Q: A tryptophan sits in a loop at the binding site of the target, a KOW domain-containing protein from Micromonospora.

The target sequence is MAKVLPSVGDVVAVERHGRPGGGTVTAVDSIDGDTVVEVDVVGGDRYCCGPDEVTVVPAPAAGQRWRCLTDPSLVLVVESADGPLADCLTSAGRPVGSVILPGWYELLGGDL

The starting nanobody is EVQLVESGGGLVQAGGSLRLSCVASGITIDDRIMAWYRQPPGNERDWVATIQYGAAFYADSVKGRFTVSRDNAKNTLYLQMNSLEPEDTATYYCWDLLLDIWGQGTLVTVSS

Structure prediction before any mutation:
């Protein structure tokens, strides 16, 4: 598990109520010596948590391929992205619209 | 066996509203990425809307007029269509991304 300290603007995966979520860090503050991270979670409210409760992930970008974490046969191709949201195609080229990739998919080969 | 069954289509005057339903059996829909597509007469299927967990995404042509939602207790995906226009005339299909399965479709005809 990556322990990169989050910064404002980072795309992150979170888990809320036992379910995956994706968002953008909007603030990192120090309260009584403790780091507090604010995240705008897509489809949810603002979420405040400790830095170990989020995972910084690669920001989606055009041309990337992302594989579903629960079904390795499902791969999406990014056409365009805005933070954690990406307009995607299936591998066969079918548009799927905007999807949340952090927390649901993993980037393939893109870390090189 | 997994099935998706659409209903709620019909003939409606321009400016009117319809609510489409997609009842799922054989799967629980509450965490799935699901979508609505439409196929206008003589054309290919076009993406309309996608729902992912608690977030919804729309094609530009329907933003502000259509709302996708789901009722997990009824295992049903909905498409509320308001301010209908003749170009919304199509057969509407419900789709599950992971299984790549479609319903039989429900015809919507919007008269001028």

How do they meet?

A: Every structure and outcome here is computed, with no experimental check. Numbering is sequential along each chain, not an antibody scheme. Binder Y53 lies against that tryptophan, target W104, and binder D31 forms a salt bridge with target R19. Binder Y37, T50 and Q52 hydrogen-bond to the target backbone at P95, V96 and I100. Each candidate is compared with the template, the best design so far.

Q: In CDR2, A55 rests on target V42. What does A55L do?

A: It ranks about the same and is not kept. The leucine has no reliable pose, so its contacts are unknown.

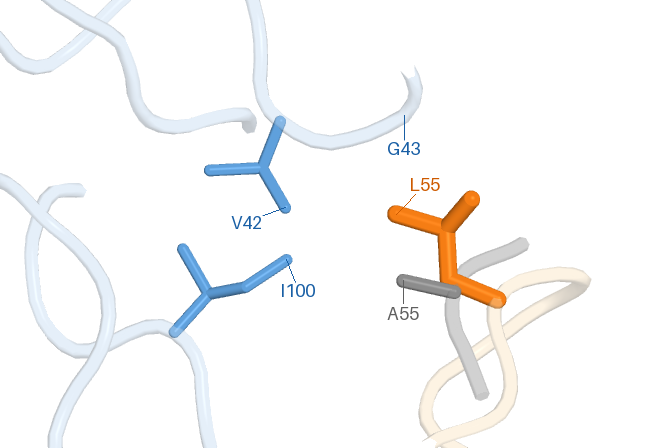
A55L near target V42, G43 and I100, with the old side chain gray, the new one orange and target residues blue. Each close-up shows one of several predicted models, with close polar atoms joined by dashes; the description keeps to bonds found in a majority of the models.

Q: F57, also in CDR2, covers target V42, L85, S98 and I100. What about F57T?

A: Predicted binding is stronger, and this becomes the template. Threonine packs on target S98 and hydrogen-bonds to its backbone, while binder I33 gains target V99 and binder L97 gains target L76. A small hydroxyl-bearing residue probably suits this strand better than a ring.

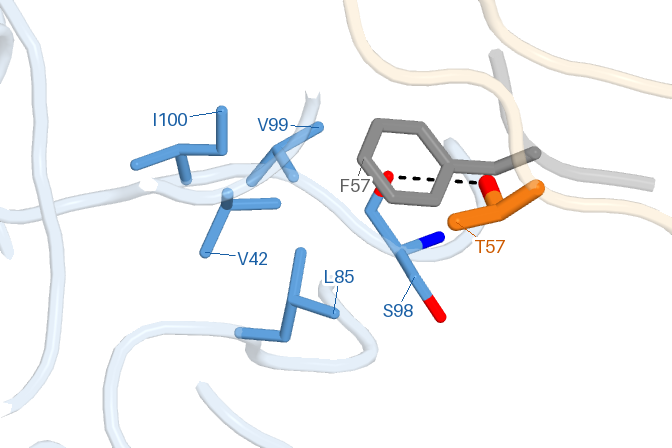
F57T beside target L85, S98 and I100.

Q: T50 bonds to the backbone of target V96, G54 grazes target G43, and L97 in CDR3 touches target L74 and L76. How does T50S+G54V+L97V fare?

A: It ranks higher, and all three carry forward. S50 keeps the bond, V54 brushes target V42 and G43, and V97 meets target L74 and V96. Binder W47 loses target V96, and A55 loses target V42. Smaller residues around target V96 may fit better, but no single mutation can be credited.

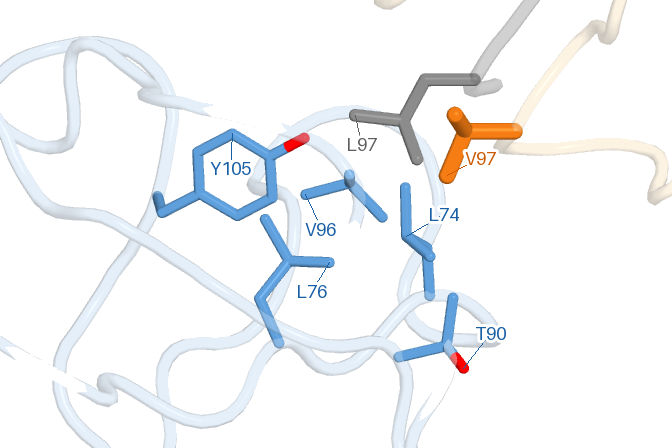
L97V among target L74, L76 and V96.

Q: S50 and T57 hold the target backbone at V96 and S98, and V54 skims the target's V42 loop. What follows from S50T+V54G+T57P?

A: Computed binding goes down sharply, and no dependable pose emerges. Proline lacks both a hydroxyl and a backbone NH, which could cost the bond to S98, though the two reversions may contribute.

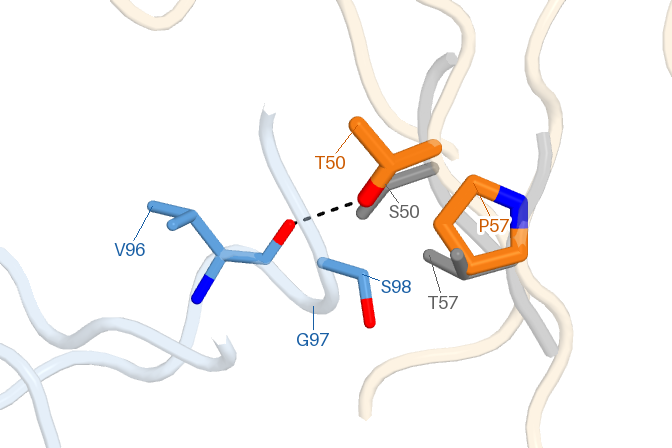
T57P and S50T along target V96, G97 and S98.

Q: I33 in CDR1 touches target V99, Y53 touches target R19 and W104, and T57 holds target S98. And I33T+Y53W+T57Y?

A: The candidate ranks far lower, with its pose uncertain. Two larger rings might crowd the interface while threonine weakens a hydrophobic contact, but the effects cannot be separated.

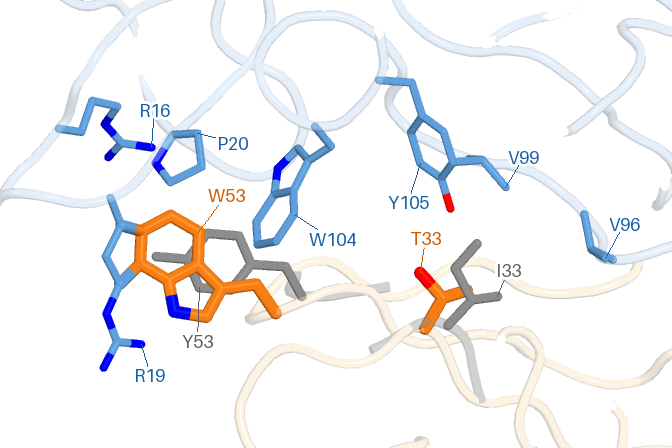
Y53W and I33T near target R19, V99 and W104.

Q: D31 pairs with target R19 and touches W104. In CDR3, L98 contacts target D71 and L74, and D100 barely reaches target R94. What comes of D31Y+L98F+D100K?

A: It is predicted to be neutral, so the template stays. The nanobody docks differently, with Y31 on target V96, F98 on target V42 and L85, and K100 on target G43. The tie therefore says little about these mutations in the original orientation.

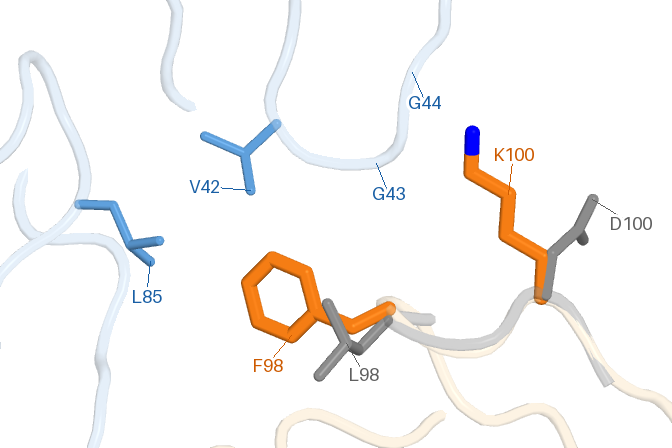
L98F and D100K near target V42, G43 and L85, with the old binder overlaid on the new pose.

Q: What if L98, against target D71 and L74, changes alone through L98N?

A: That is predicted to stabilize the complex, and it joins the template. Asparagine keeps L74 and drops D71. A polar amide may be more comfortable than a hydrocarbon near that acidic residue.

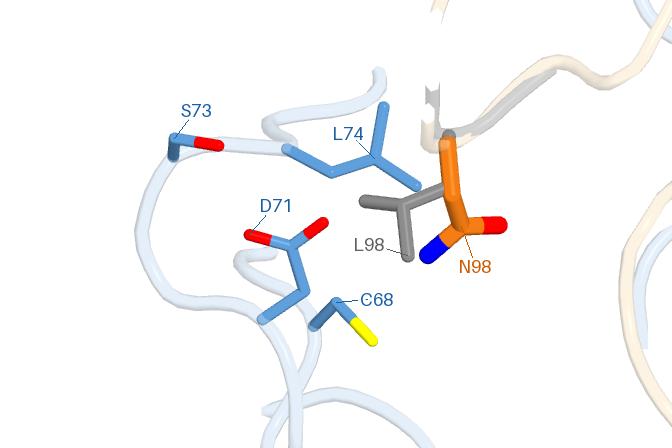
L98N near target D71 and L74.

Q: Y53 lies on target R19 and W104, V54 now on target V42 and G43, and V97 on target V96. Where does Y53T+V54T+V97P land?

A: Below the template, with weaker predicted binding. P97 retains V96, but T53 keeps only W104, T54 just grazes G43, and binder Q52 loses target V99. Reduced CDR2 packing is a plausible cause, although proline could also matter.

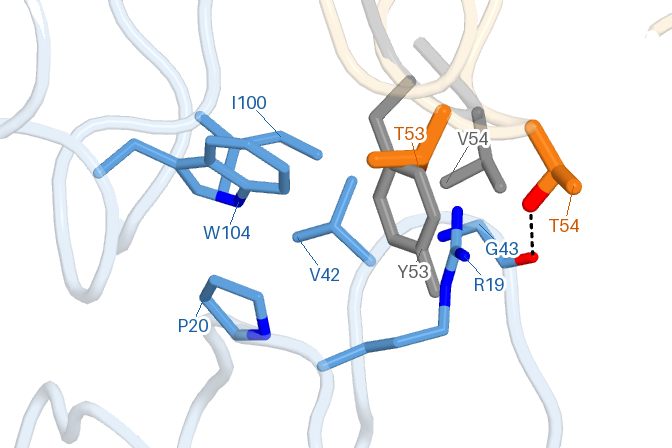
Y53T and V54T facing target R19, V42, G43 and W104.

Q: N98 touches only target L74. How about N98F?

A: It ranks lower, even though the ring reaches target C68 and D71 as well as L74. As with leucine, covering the aspartate with a nonpolar group may cost more than the packing repays.

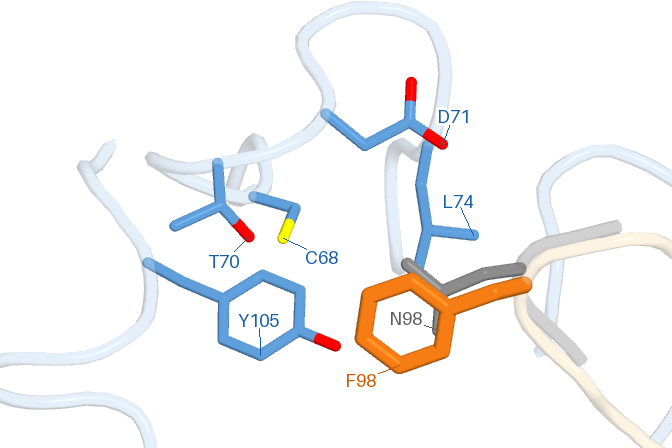
N98F beside target C68, D71 and L74.

Q: T57 packs and hydrogen-bonds at target S98. What does T57L do?

A: It is predicted to destabilize the complex greatly, and the pose is unresolved. Leucine is larger and has no hydroxyl, and either difference could be responsible.

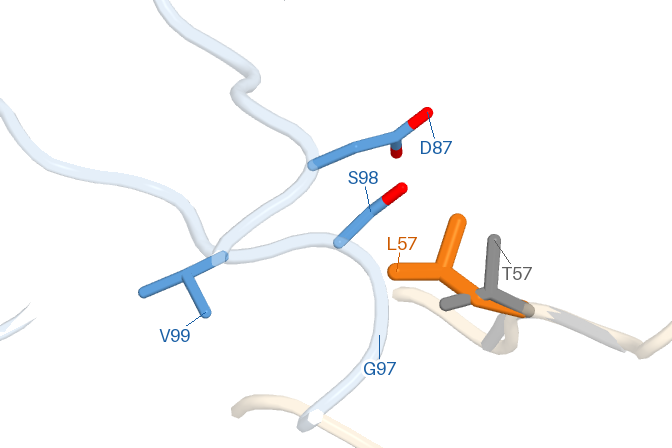
T57L near target G97, S98 and V99, with the variant overlaid on the earlier pose.

Q: Y53, V54 and T57 together span target R19, W104, V42, G43 and S98. What happens with Y53I+V54H+T57H?

A: Predicted binding is much weaker, with no trustworthy pose to inspect. Losing T57 again is a likely factor, but the other two mutations cannot be excluded.

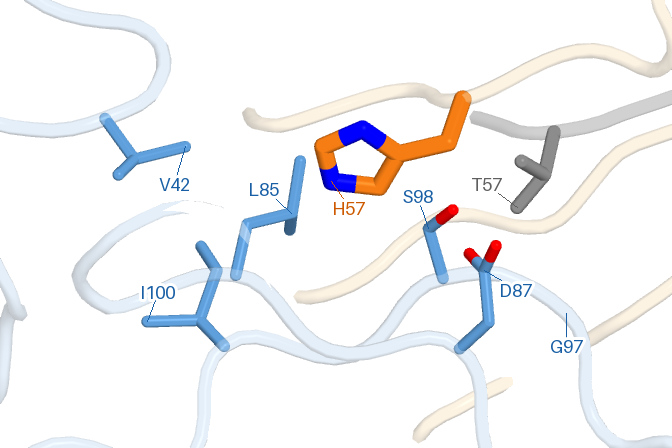
T57H near target L85, G97 and S98.

Q: In this template, A55 touches target I100. What does A55L do here?

A: Computed binding is essentially unchanged, and alanine stays. Leucine spreads over target L85, S98, V99 and I100, so there seems to be room, but the added contact brings no clear benefit.

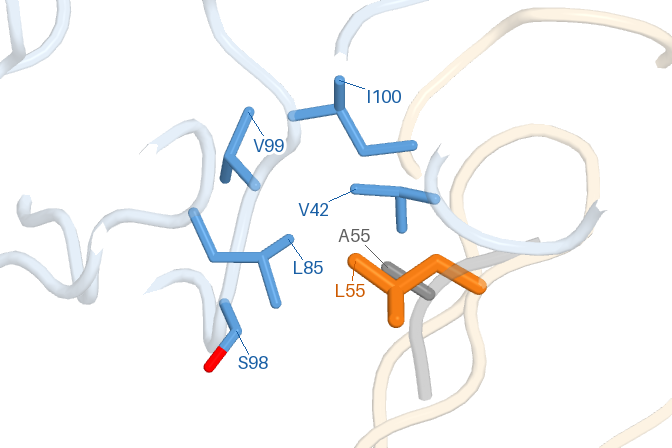
A55L among target L85, S98, V99 and I100.

Q: R32 in CDR1 has no consistent contact with the target. And R32Q?

A: It is predicted to be beneficial and enters the template. Glutamine makes no lasting contact either, so contacts do not explain the gain. Conceivably, removing a positive charge helps the neighboring aspartates approach target R19.

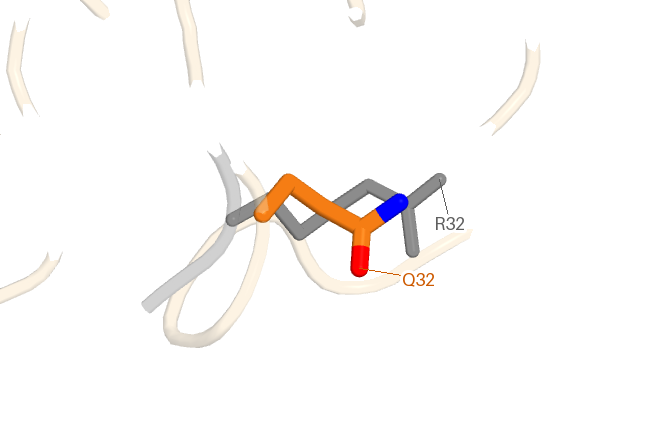
R32Q, with no target residue close enough to draw.

Q: I33 sits on target V96 and V99, S50 bonds to target V96, and V54 meets target V42 and G43. How does I33V+S50T+V54G compare?

A: It ranks much lower. T50 keeps the bond, but V33 only brushes target V99 and Y105, and G54 hardly reaches G43. Binder Q52 trades target V99 for W104, binder W47 loses target P95, and the salt bridge from binder D31 to target R19 disappears. Shrinking two hydrophobic residues together may loosen the whole fit.

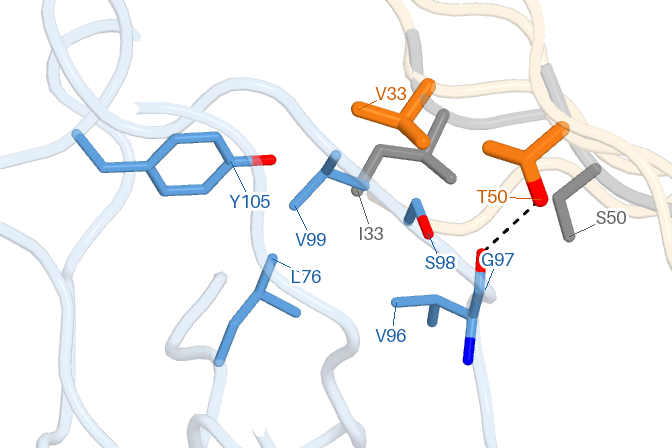
I33V and S50T near target V96, V99 and Y105.

Q: What about V54I alone, where valine packs on target V42 and G43?

A: The ranking holds about level, and valine remains. Isoleucine lightly touches target V42, G43 and I100, suggesting that the extra carbon is tolerated without improving the fit.

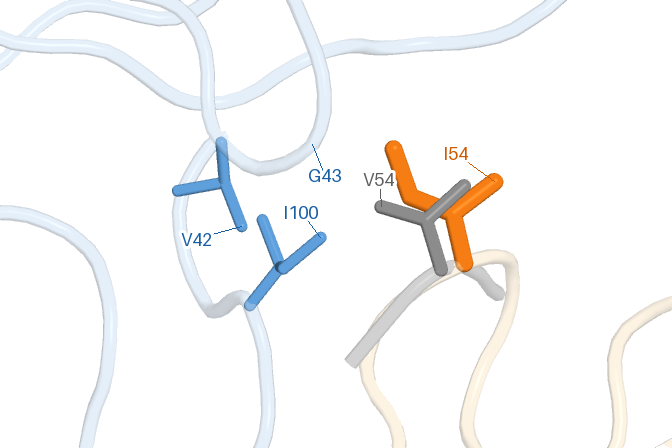
V54I beside target V42, G43 and I100.

Q: And T57H by itself, at the hydrogen bond to target S98?

A: Computed binding falls steeply. Histidine packs on target L85 and S98 without that bond, while binder W47 loses target P95 and V54 loses target V42. Polarity alone seems insufficient, perhaps because the ring is too bulky.

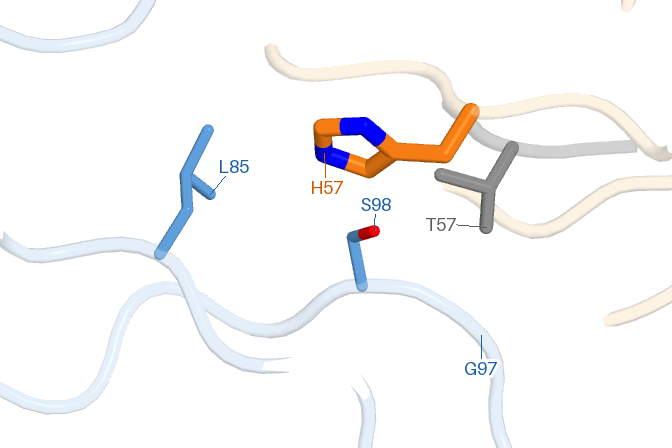
T57H against target L85, G97 and S98.

Q: Q52 in CDR2 packs on target V99 and I100 and bonds to the backbone of I100. What is the effect of Q52E?

A: It is predicted to be strongly deleterious. Glutamate only skims target V99, I100, W104 and Y105, and the bond is gone. Binder D30 and D31 lose their salt bridges to target R19, and I33 loses target V96. Glutamine's amide can donate a hydrogen bond, whereas a carboxylate cannot and is probably costly to bury here.

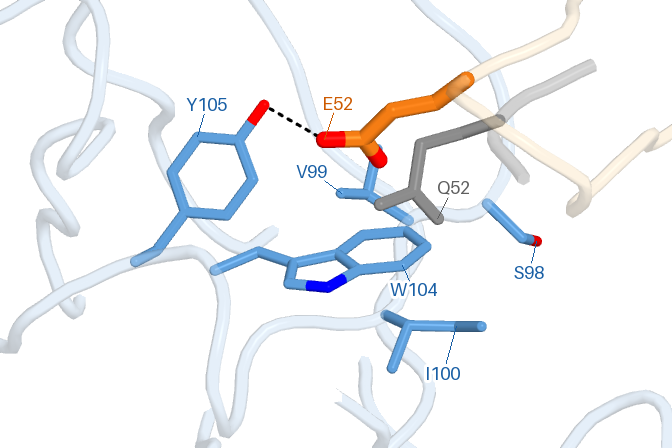
Q52E near target V99, I100 and W104.

Q: T57F puts the starting residue back in place of the threonine on target S98. How does it fare?

A: Predicted binding is far weaker. The ring covers target L85, S98 and I100 but makes no backbone bond. Binder W47 swaps target P95 for V96, and binder D31 loses target R19 and W104. Bulk here appears to disturb even distant contacts.

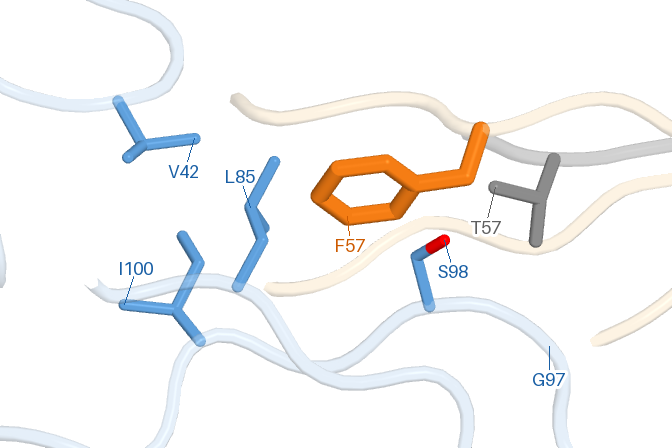
T57F beside target L85, S98 and I100.

Q: Which design is best overall?

A: The one carrying R32Q+T50S+G54V+F57T+L97V+L98N. It ranks far higher than the start, and its interface is predicted with confidence.

Its sequence is EVQLVESGGGLVQAGGSLRLSCVASGITIDDQIMAWYRQPPGNERDWVASIQYVAATYADSVKGRFTVSRDNAKNTLYLQMNSLEPEDTATYYCWDVNLDIWGQGTLVTVSS

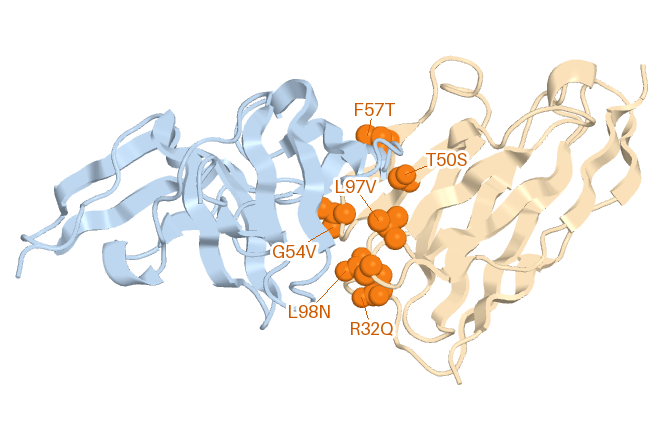
The final complex, with the target pale blue, the binder pale orange and side chains that differ from the start as orange spheres.

Q: What does this target want from a binder?

A: The predictions favor hydrogen bonds along the target backbone from P95 to I100, made by binder Y37, S50, Q52 and T57. The clearest preferences are a small hydroxyl-bearing residue at 57 and a neutral amide at 52.

Around those bonds, the favored design sets hydrophobic I33, W47, V54, W95 and V97 against target V42, P95, V96 and V99. Binder D30 and D31 pair with target R19, Y53 covers target R19 and W104, and W102 lies on target R94. These roles rest mostly on modelled contacts or combined mutations. Single mutations support asparagine at binder position 98 and glutamine over arginine at 32.

The predictions argue against rings or leucine at binder position 57, a negative charge at 52, and hydrophobic bulk at 98. Enlarging 54 or 55 gains nothing, so touching more of this target does not by itself strengthen predicted binding.